# Fitting a nanobody to a retroviral aspartyl protease

A single tryptophan stood out in the site considered here, set on a strand in a patch rich in arginine and glutamate. The target was a retroviral aspartyl protease from Chloroflexota, possibly one domain of the full protein, and the binder was a nanobody (VHH).

Target sequence: MGEVVATLGIWAADGSRIENINMRVDTGASFSQLPGKTLRDLGWIPTLPRLRADLVDGTQTTVEVGEVRVRYGEESLTRLFVFGEEDCPKLLGSDTLQGLRLGVDPVNHVLIDIPTHR

Starting nanobody: QVKLEESGGGSVQTGGSLRLTCAASGRTSDLAAMGWFRQAPGKEREFVSGIFLADGGTGYADSVKGRFTISRDNAKNTVDLQMNSLKPEDTAIYYCAASRYGDRIRDESSYDYWGQGTQVTVSS

This is the structural model for those sequences.
């Protein structure tokens, strides 16, 4: 139950619009994930070599990965996303959280800004 | 490639209002965000407000929240800053800025294009 959900803006690749997508925060996932069709419809393409990923049961698989530009609050950046199956869970992973300088508040189940040193 | 022109600056008394406008011309379709910065005499230039052009998401410096409102008109390629409840501390040169990528709208380094600035003076 105590899942954390956040809305992440996904840029269209041509910069014309941002699609806001509700995602489940998963600090156990290295990369964020969205359905590959969703990302391709926004113009993104999985151009990087496939990456090995660990499944929940400990086995490994190969996944399609590509660069996707995202926005959260006042920041935008490009992060690697897994282009998942059509019905895959929409996951906000640790690489994206760290790039956005976000952490999880375990008491209130929300994302919070992490202070950084200058 | 992108030119920014500010207007609307001037002098007002404490408690007054001003509306700044920034007009962008040139290759404006490449812009992801626009914002306002200000520099008071003897101080470093500081972020005031910014807006993402695609969806209108905004950010404000703490010192202006609730008093200033940024807005955009993509059809006119303009961004406005409505400044209400002005204080002498708001006296500064206000600069419009535009970013191709919209990385971190609070960060001066995220902005590729800058206007010449417009003076705002708030007297007691």
């Amino acid at each position: 139950m105590g899942e954390v959900v956040a809305t992440l803006g996904i840029w269209a690749a041509d910069g014309s619009r941002i699609e806001n997508i509700n995602m489940r925060v998963d600090t156990g996932a290295s990369f964020s994930q969205l359905p590959g069709k969703t990302l391709r419809d926004l113009g993104w393409i999985p151009t990087l070599p496939r990456l090995r990923a660990d499944l929940v049961d400990g086995t490994q698989t190969t996944v399609e990965v590509g660069e996707v530009r995202v926005r959260y609050g006042e920041e935008s950046l490009t992060r690697l996303f897994v282009f998942g199956e059509e019905d895959c869970p929409k996951l906000l992973g640790s690489d994206t959280l760290q790039g956005l300088r976000l952490g999880v508040d375990p008491v209130n189940h929300v994302l919070i800004d992490i202070p950084t040193h200058r | 490639q992108v030119k920014l022109e500010e207007s609307g600056g001037g002098s007002v008394q404490t408690g007054g209002s001003l509306r700044l406008t920034c007009a962008a011309s040139g290759r404006t379709s490449d812009l992801a965000a626009m914002g306002w910065f200000r520099q008071a005499p003897g101080k470093e230039r500081e972020f005031v407000s910014g807006i993402f052009l695609a969806d209108g998401g905004t950010g404000y410096a703490d010192s202006v929240k609730g008093r200033f409102t940024i807005s955009r008109d993509n059809a006119k390629n303009t961004v406005d800053l409505q400044m209400n409840s002005l204080k002498p501390e708001d006296t500064a040169i206000y600069y419009c800025a535009a970013s191709r990528y919209g990385d971190r709208i609070r960060d001066e380094s995220s902005y590729d294009y800058w206007g010449q600035g417009t003076q705002v003076t708030v007297s007691s």

All structures and outcomes were computed rather than measured, so every effect on binding is a prediction. Residues are numbered sequentially along each chain, not by an antibody scheme. At each step, a script mutated the best binder so far, called the parent.

## Step 1. Positions 52 and 105

Mutating phenylalanine 52 to tyrosine in CDR2 and isoleucine 105 to leucine in CDR3 gave a far better predicted binder, which became the parent.

The starting nanobody had no reliable placement on the target. Now its Tyr52 lay against the target's Trp11, Arg71 and Glu74, with hydrogen bonds to Ser76 and to the backbone of Glu74, Glu75 and Ser76. Binder Leu105 rested on Glu74, and their backbones shared a hydrogen bond. Tyrosine adds a hydroxyl to the aromatic ring, which plausibly suited this partly polar surface, but neither mutation was tested alone.

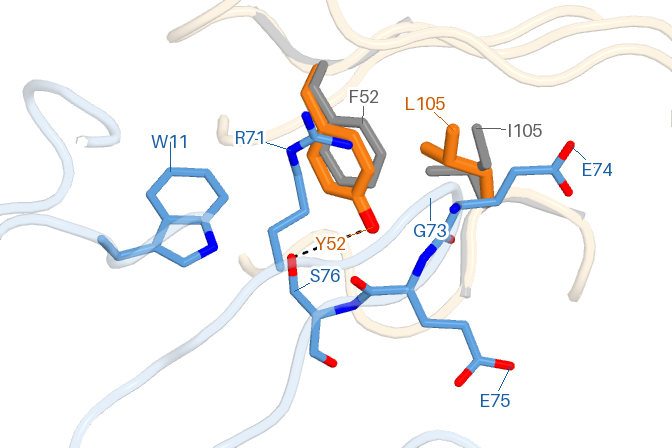
Phenylalanine 52 to tyrosine and isoleucine 105 to leucine, with old side chains gray, new ones orange and target residues, including Trp11, Arg71, Glu74 and Ser76, blue. Each close-up shows one of several predicted models, with close polar atoms joined by dashes; the text follows the consensus of the predictions, so the two can differ.

## Step 2. Positions 55 and 57

Once aspartate 55 was changed to lysine and glycine 57 to glutamine, both in CDR2, the binder was expected to grip far more loosely. The parent stayed.

Asp55 had touched target Ile18 and formed a salt bridge with target Arg71, which Gly57 only grazed. The variant could not be placed with confidence. Lysine probably turned attraction to Arg71 into repulsion, though the glutamine may also have contributed.

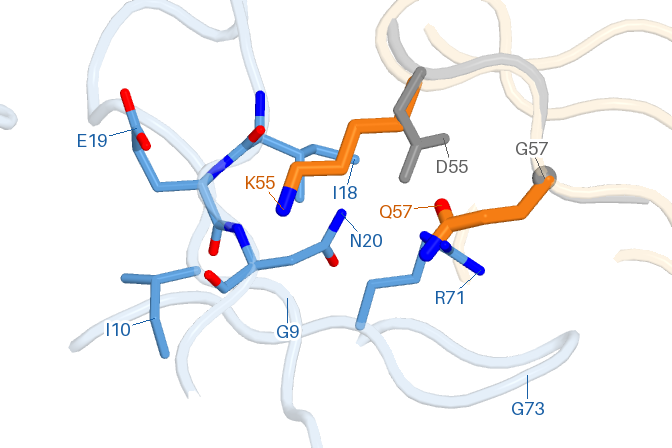
Aspartate 55 to lysine and glycine 57 to glutamine, laid onto the parent's pose near target Ile18 and Arg71.

## Step 3. Position 103

As a result of mutating aspartate 103 to asparagine in CDR3, predicted affinity fell sharply, and the mutation was dropped.

Asp103 had made a salt bridge with target Arg69 and a backbone-to-backbone hydrogen bond with target Ser76. Asparagine has nearly the same shape but no charge, and with it no convincing complex emerged. The negative charge therefore seemed important.

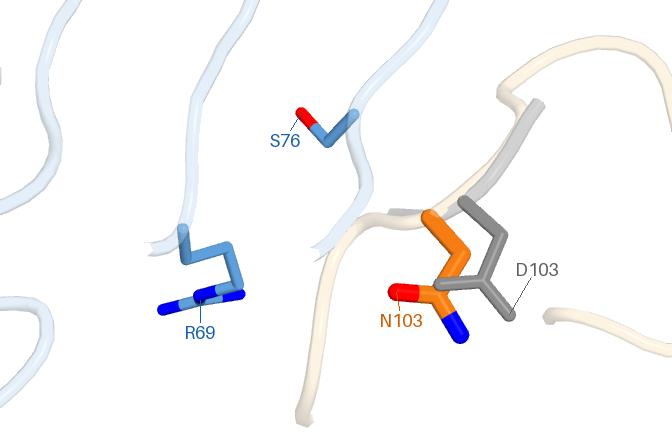
Aspartate 103 to asparagine, beside target Arg69 and Ser76.

## Step 4. Position 103

With aspartate 103 changed to leucine, the modelled interface became much weaker, so the parent was retained.

Again the binder found no dependable position. Leucine could in principle keep the backbone bond to target Ser76, but it offered nothing to the charge of Arg69, consistent with the inference from asparagine.

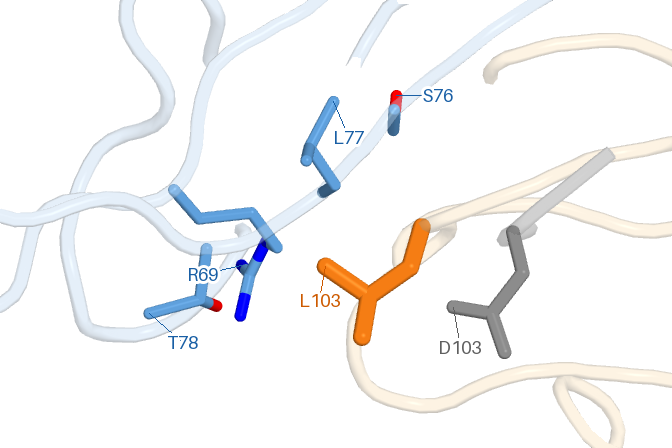
Aspartate 103 to leucine, with target Arg69, Ser76, Leu77 and Thr78.

## Step 5. Positions 59 and 104

Mutating glycine 59 to leucine in CDR2 and arginine 104 to asparagine in CDR3 gave a far poorer predicted binder. Neither mutation was kept.

Gly59 had brushed target Glu74. Arg104 had formed a salt bridge with target Glu75 while lying against the like-charged target Arg101. Asparagine would remove the repulsion but also the bridge, and leucine might crowd Glu74. The variant's placement was too uncertain to separate these explanations.

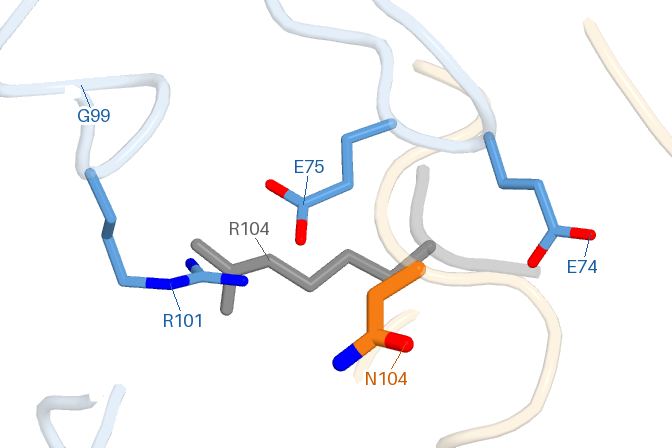
Arginine 104 to asparagine, near target Glu74, Glu75 and Arg101.

## Step 6. Position 54

Once alanine 54 was changed to valine in CDR2, the binder was expected to grip more tightly, and it became the parent.

Ala54 had contacted the target's Trp11, Arg17 and Ile18. Valine kept these neighbours and also reached Ser16, although binder Asp55 lost its contact with Ile18. The branched side chain probably filled the hydrophobic space by Trp11 and Ile18 more completely.

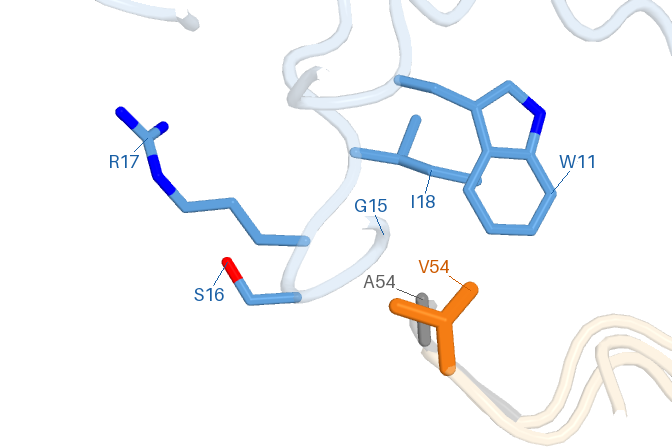
Alanine 54 to valine, among target Trp11, Ser16, Arg17 and Ile18.

## Step 7. Positions 32 and 57

As a result of mutating alanine 32 to lysine in CDR1 and glycine 57 to valine, predicted affinity increased. Both mutations passed into the new parent.

Glancing contacts became real packing: Lys32 against target Trp11, and Val57 against target Arg71. The long side chains of lysine and arginine carry hydrocarbon surface as well as charge, so both pairings may have buried more nonpolar area. Their separate contributions remained unknown.

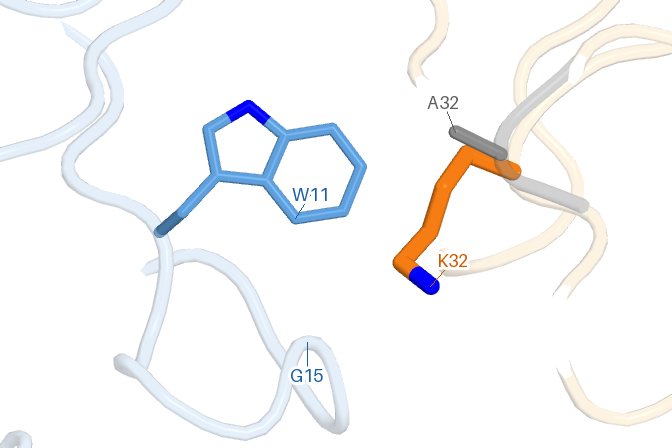
Alanine 32 to lysine, beside target Trp11 and Gly15.

## Step 8. Positions 54 and 59

With valine 54 changed to isoleucine and glycine 59 to arginine, the modelled interface became far weaker, and the parent stood.

In this parent, Val54 nestled against target Trp11, Arg17 and Ile18, while Gly59 just reached target Glu74. The variant had no credible binding arrangement, although arginine might have paired with that glutamate. Added bulk at either position could have been responsible.

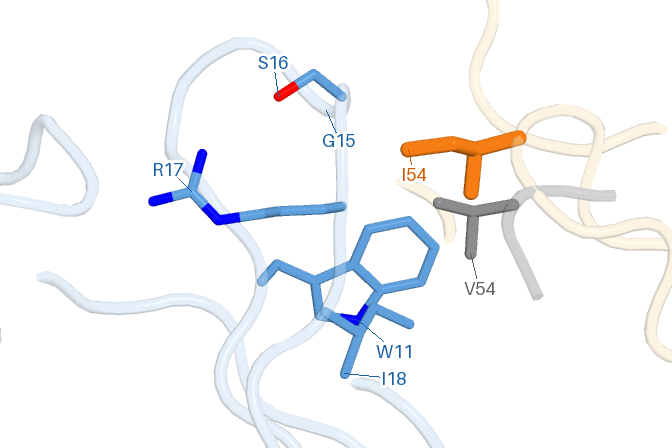
Valine 54 to isoleucine, near target Trp11, Arg17 and Ile18.

## Step 9. Positions 55 and 102

Mutating aspartate 55 to tyrosine and glycine 102 to tryptophan gave a much poorer predicted binder, which was discarded.

Asp55 had paired with target Arg71, and Gly102 in CDR3 had skimmed target Arg69 and Ser76. No trustworthy complex remained. Tyrosine removed a charge, while tryptophan may have crowded the interface or altered a loop shape that glycine allowed.

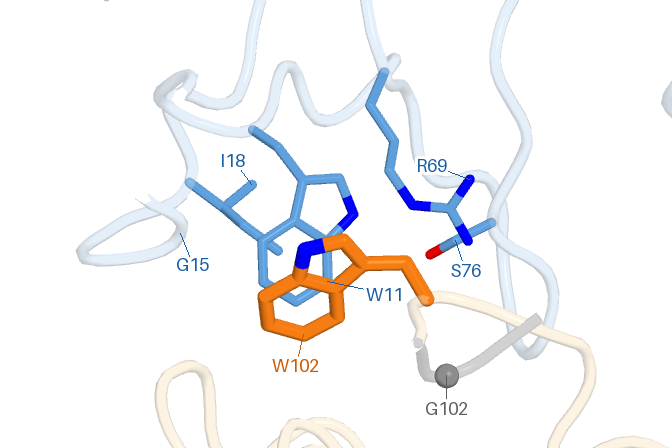
Glycine 102 to tryptophan, laid onto the parent's pose with target Trp11, Arg69 and Ser76.

## Step 10. Position 101

Once tyrosine 101 was changed to tryptophan in CDR3, the binder was expected to grip about as tightly as before. The parent kept its tyrosine.

Both residues hydrogen-bonded to target Arg69 through their own backbone. A main-chain contact can survive a change of side chain, which probably explained why another aromatic ring was tolerated.

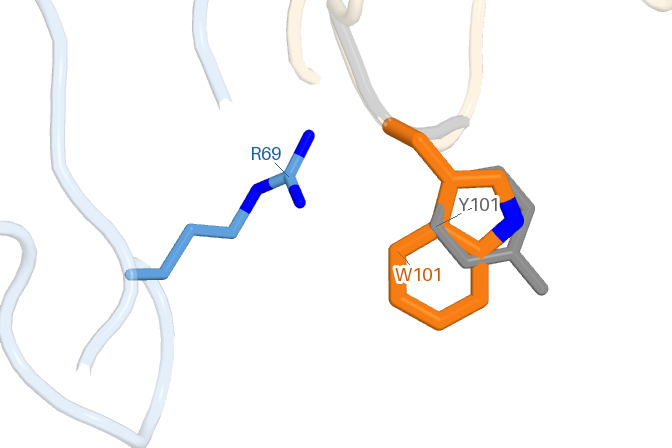
Tyrosine 101 to tryptophan, beside target Arg69.

## Step 11. Positions 55 and 106

As a result of mutating aspartate 55 to glutamate and arginine 106 to tyrosine, predicted affinity dropped steeply. The parent was unchanged.

Both original residues had made salt bridges, Asp55 with target Arg71 and Arg106, in CDR3, with target Glu74. The variant could not be positioned reliably. Glutamate kept its charge but on a longer side chain, whereas tyrosine gave up a charge altogether, and either could have caused the loss.

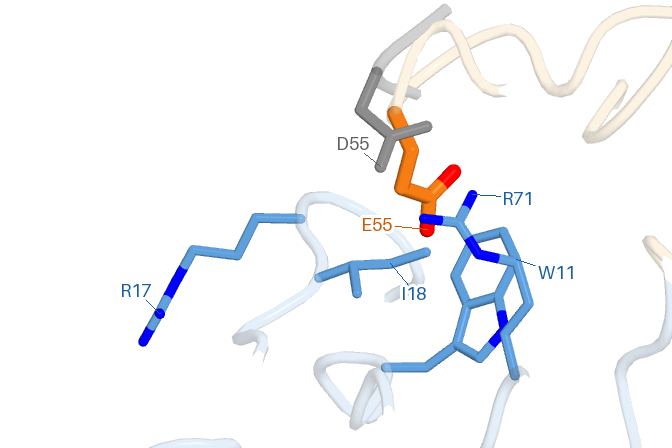
Aspartate 55 to glutamate, laid onto the parent's pose near target Ile18 and Arg71.

## Step 12. Positions 59 and 102

With glycine 59 changed to arginine and glycine 102 to leucine, the modelled interface weakened greatly, and both mutations were rejected.

The glycines had made only faint contact, Gly59 with target Glu74 and Gly102 with target Arg69 and Ser76, yet replacing them left no clear binding mode. Faint contact need not mean spare room, and at least one glycine may have mattered for its small size or backbone freedom.

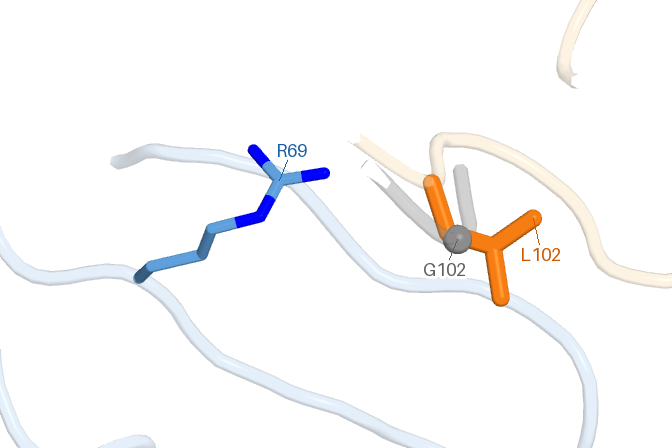
Glycine 102 to leucine, beside target Arg69.

## Step 13. Positions 55 and 101

Mutating aspartate 55 to asparagine and tyrosine 101 to valine gave a far poorer predicted binder, so the parent remained.

The variant lacked a well-defined position on the target. Asparagine could not reproduce the salt bridge to target Arg71, a plausible cause. However, valine branches close to the main chain and might have disturbed the backbone bond from position 101 to target Arg69.

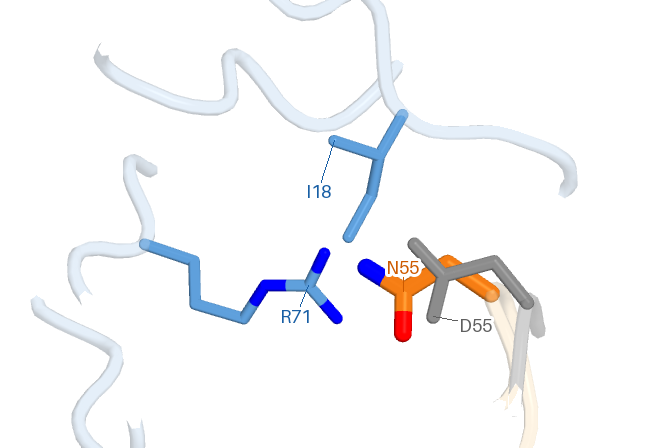
Aspartate 55 to asparagine, laid onto the parent's pose with target Ile18 and Arg71.

## Step 14. Position 59

Once glycine 59 was changed to serine, the binder was expected to grip more loosely, and glycine was retained.

Serine pressed against target Glu74 and hydrogen-bonded to it, where glycine had hardly made contact. These added contacts did not explain the decline. A cost in backbone strain or in stripping water from polar groups was possible.

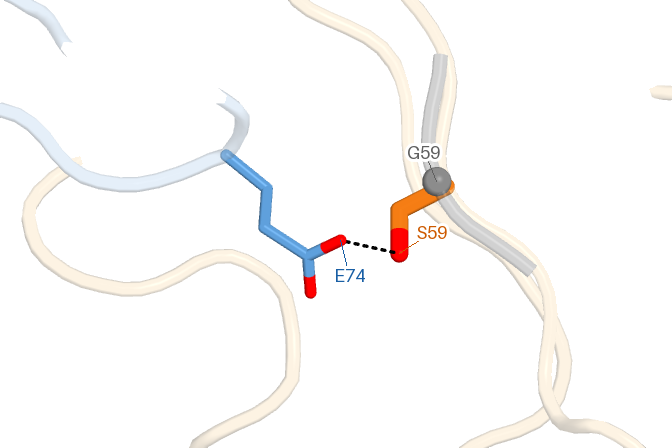
Glycine 59 to serine, beside target Glu74.

## Step 15. Position 103

When aspartate 103 was mutated to leucine in the current parent, predicted affinity decreased sharply, and the variant was set aside.

As in step 4, the parent's contacts with target Arg69 and Ser76 gave way to an uncertain placement. The packing gained since then at binder positions 32, 54 and 57 apparently could not replace the salt bridge.

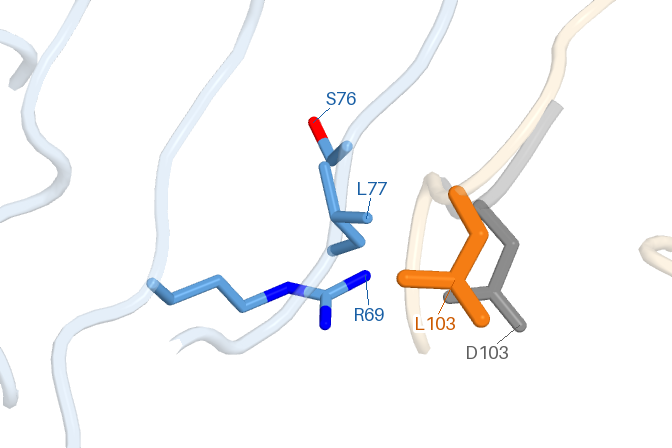
Aspartate 103 to leucine, laid onto the parent's pose near target Arg69, Ser76 and Leu77.

## What the target wanted from a binder

The best design was the parent made in step 7, carrying Lys32, Tyr52, Val54, Val57 and Leu105. It was predicted to bind far better than the start, through a confidently modelled interface.

Final nanobody: QVKLEESGGGSVQTGGSLRLTCAASGRTSDLKAMGWFRQAPGKEREFVSGIYLVDGVTGYADSVKGRFTISRDNAKNTVDLQMNSLKPEDTAIYYCAASRYGDRLRDESSYDYWGQGTQVTVSS

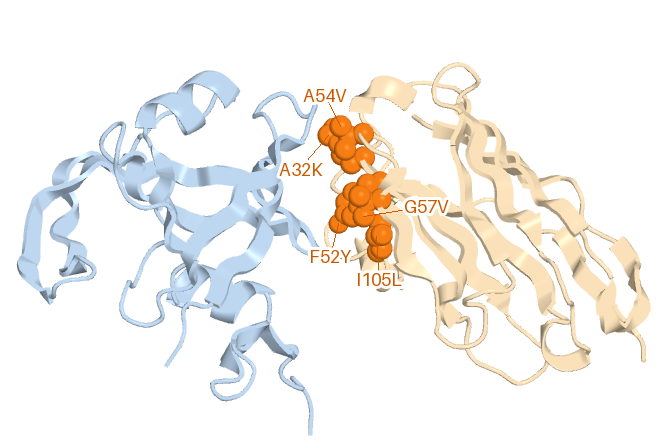
The whole final complex, with the target pale blue, the binder pale orange and side chains that differ from the start as orange spheres.

The predictions favored close packing around the target's Trp11 and Arg71. The binder supplied an aromatic ring with a hydrogen-bonding hydroxyl at Tyr52, compact hydrophobic side chains at Val54 and Val57, and a long side chain at Lys32. Of these, only Val54 was shown to help on its own.

They also favored complementary charges: binder Asp55 and Asp103 opposite target Arg71 and Arg69, and binder Arg104 and Arg106 opposite target Glu75 and Glu74. The evidence was cleanest for Asp103, since the others were mutated only in pairs. Backbone hydrogen bonds from binder positions 101, 103 and 105 completed the interface, with either tyrosine or tryptophan serving at 101 and leucine at 105 lying against Glu74.

The predictions argued against removing those charges or replacing the binder's Gly59, where even serine fared worse. Less certainly, they disfavored bulk at 102, isoleucine at 54 and glutamate at 55, each tried only alongside another mutation.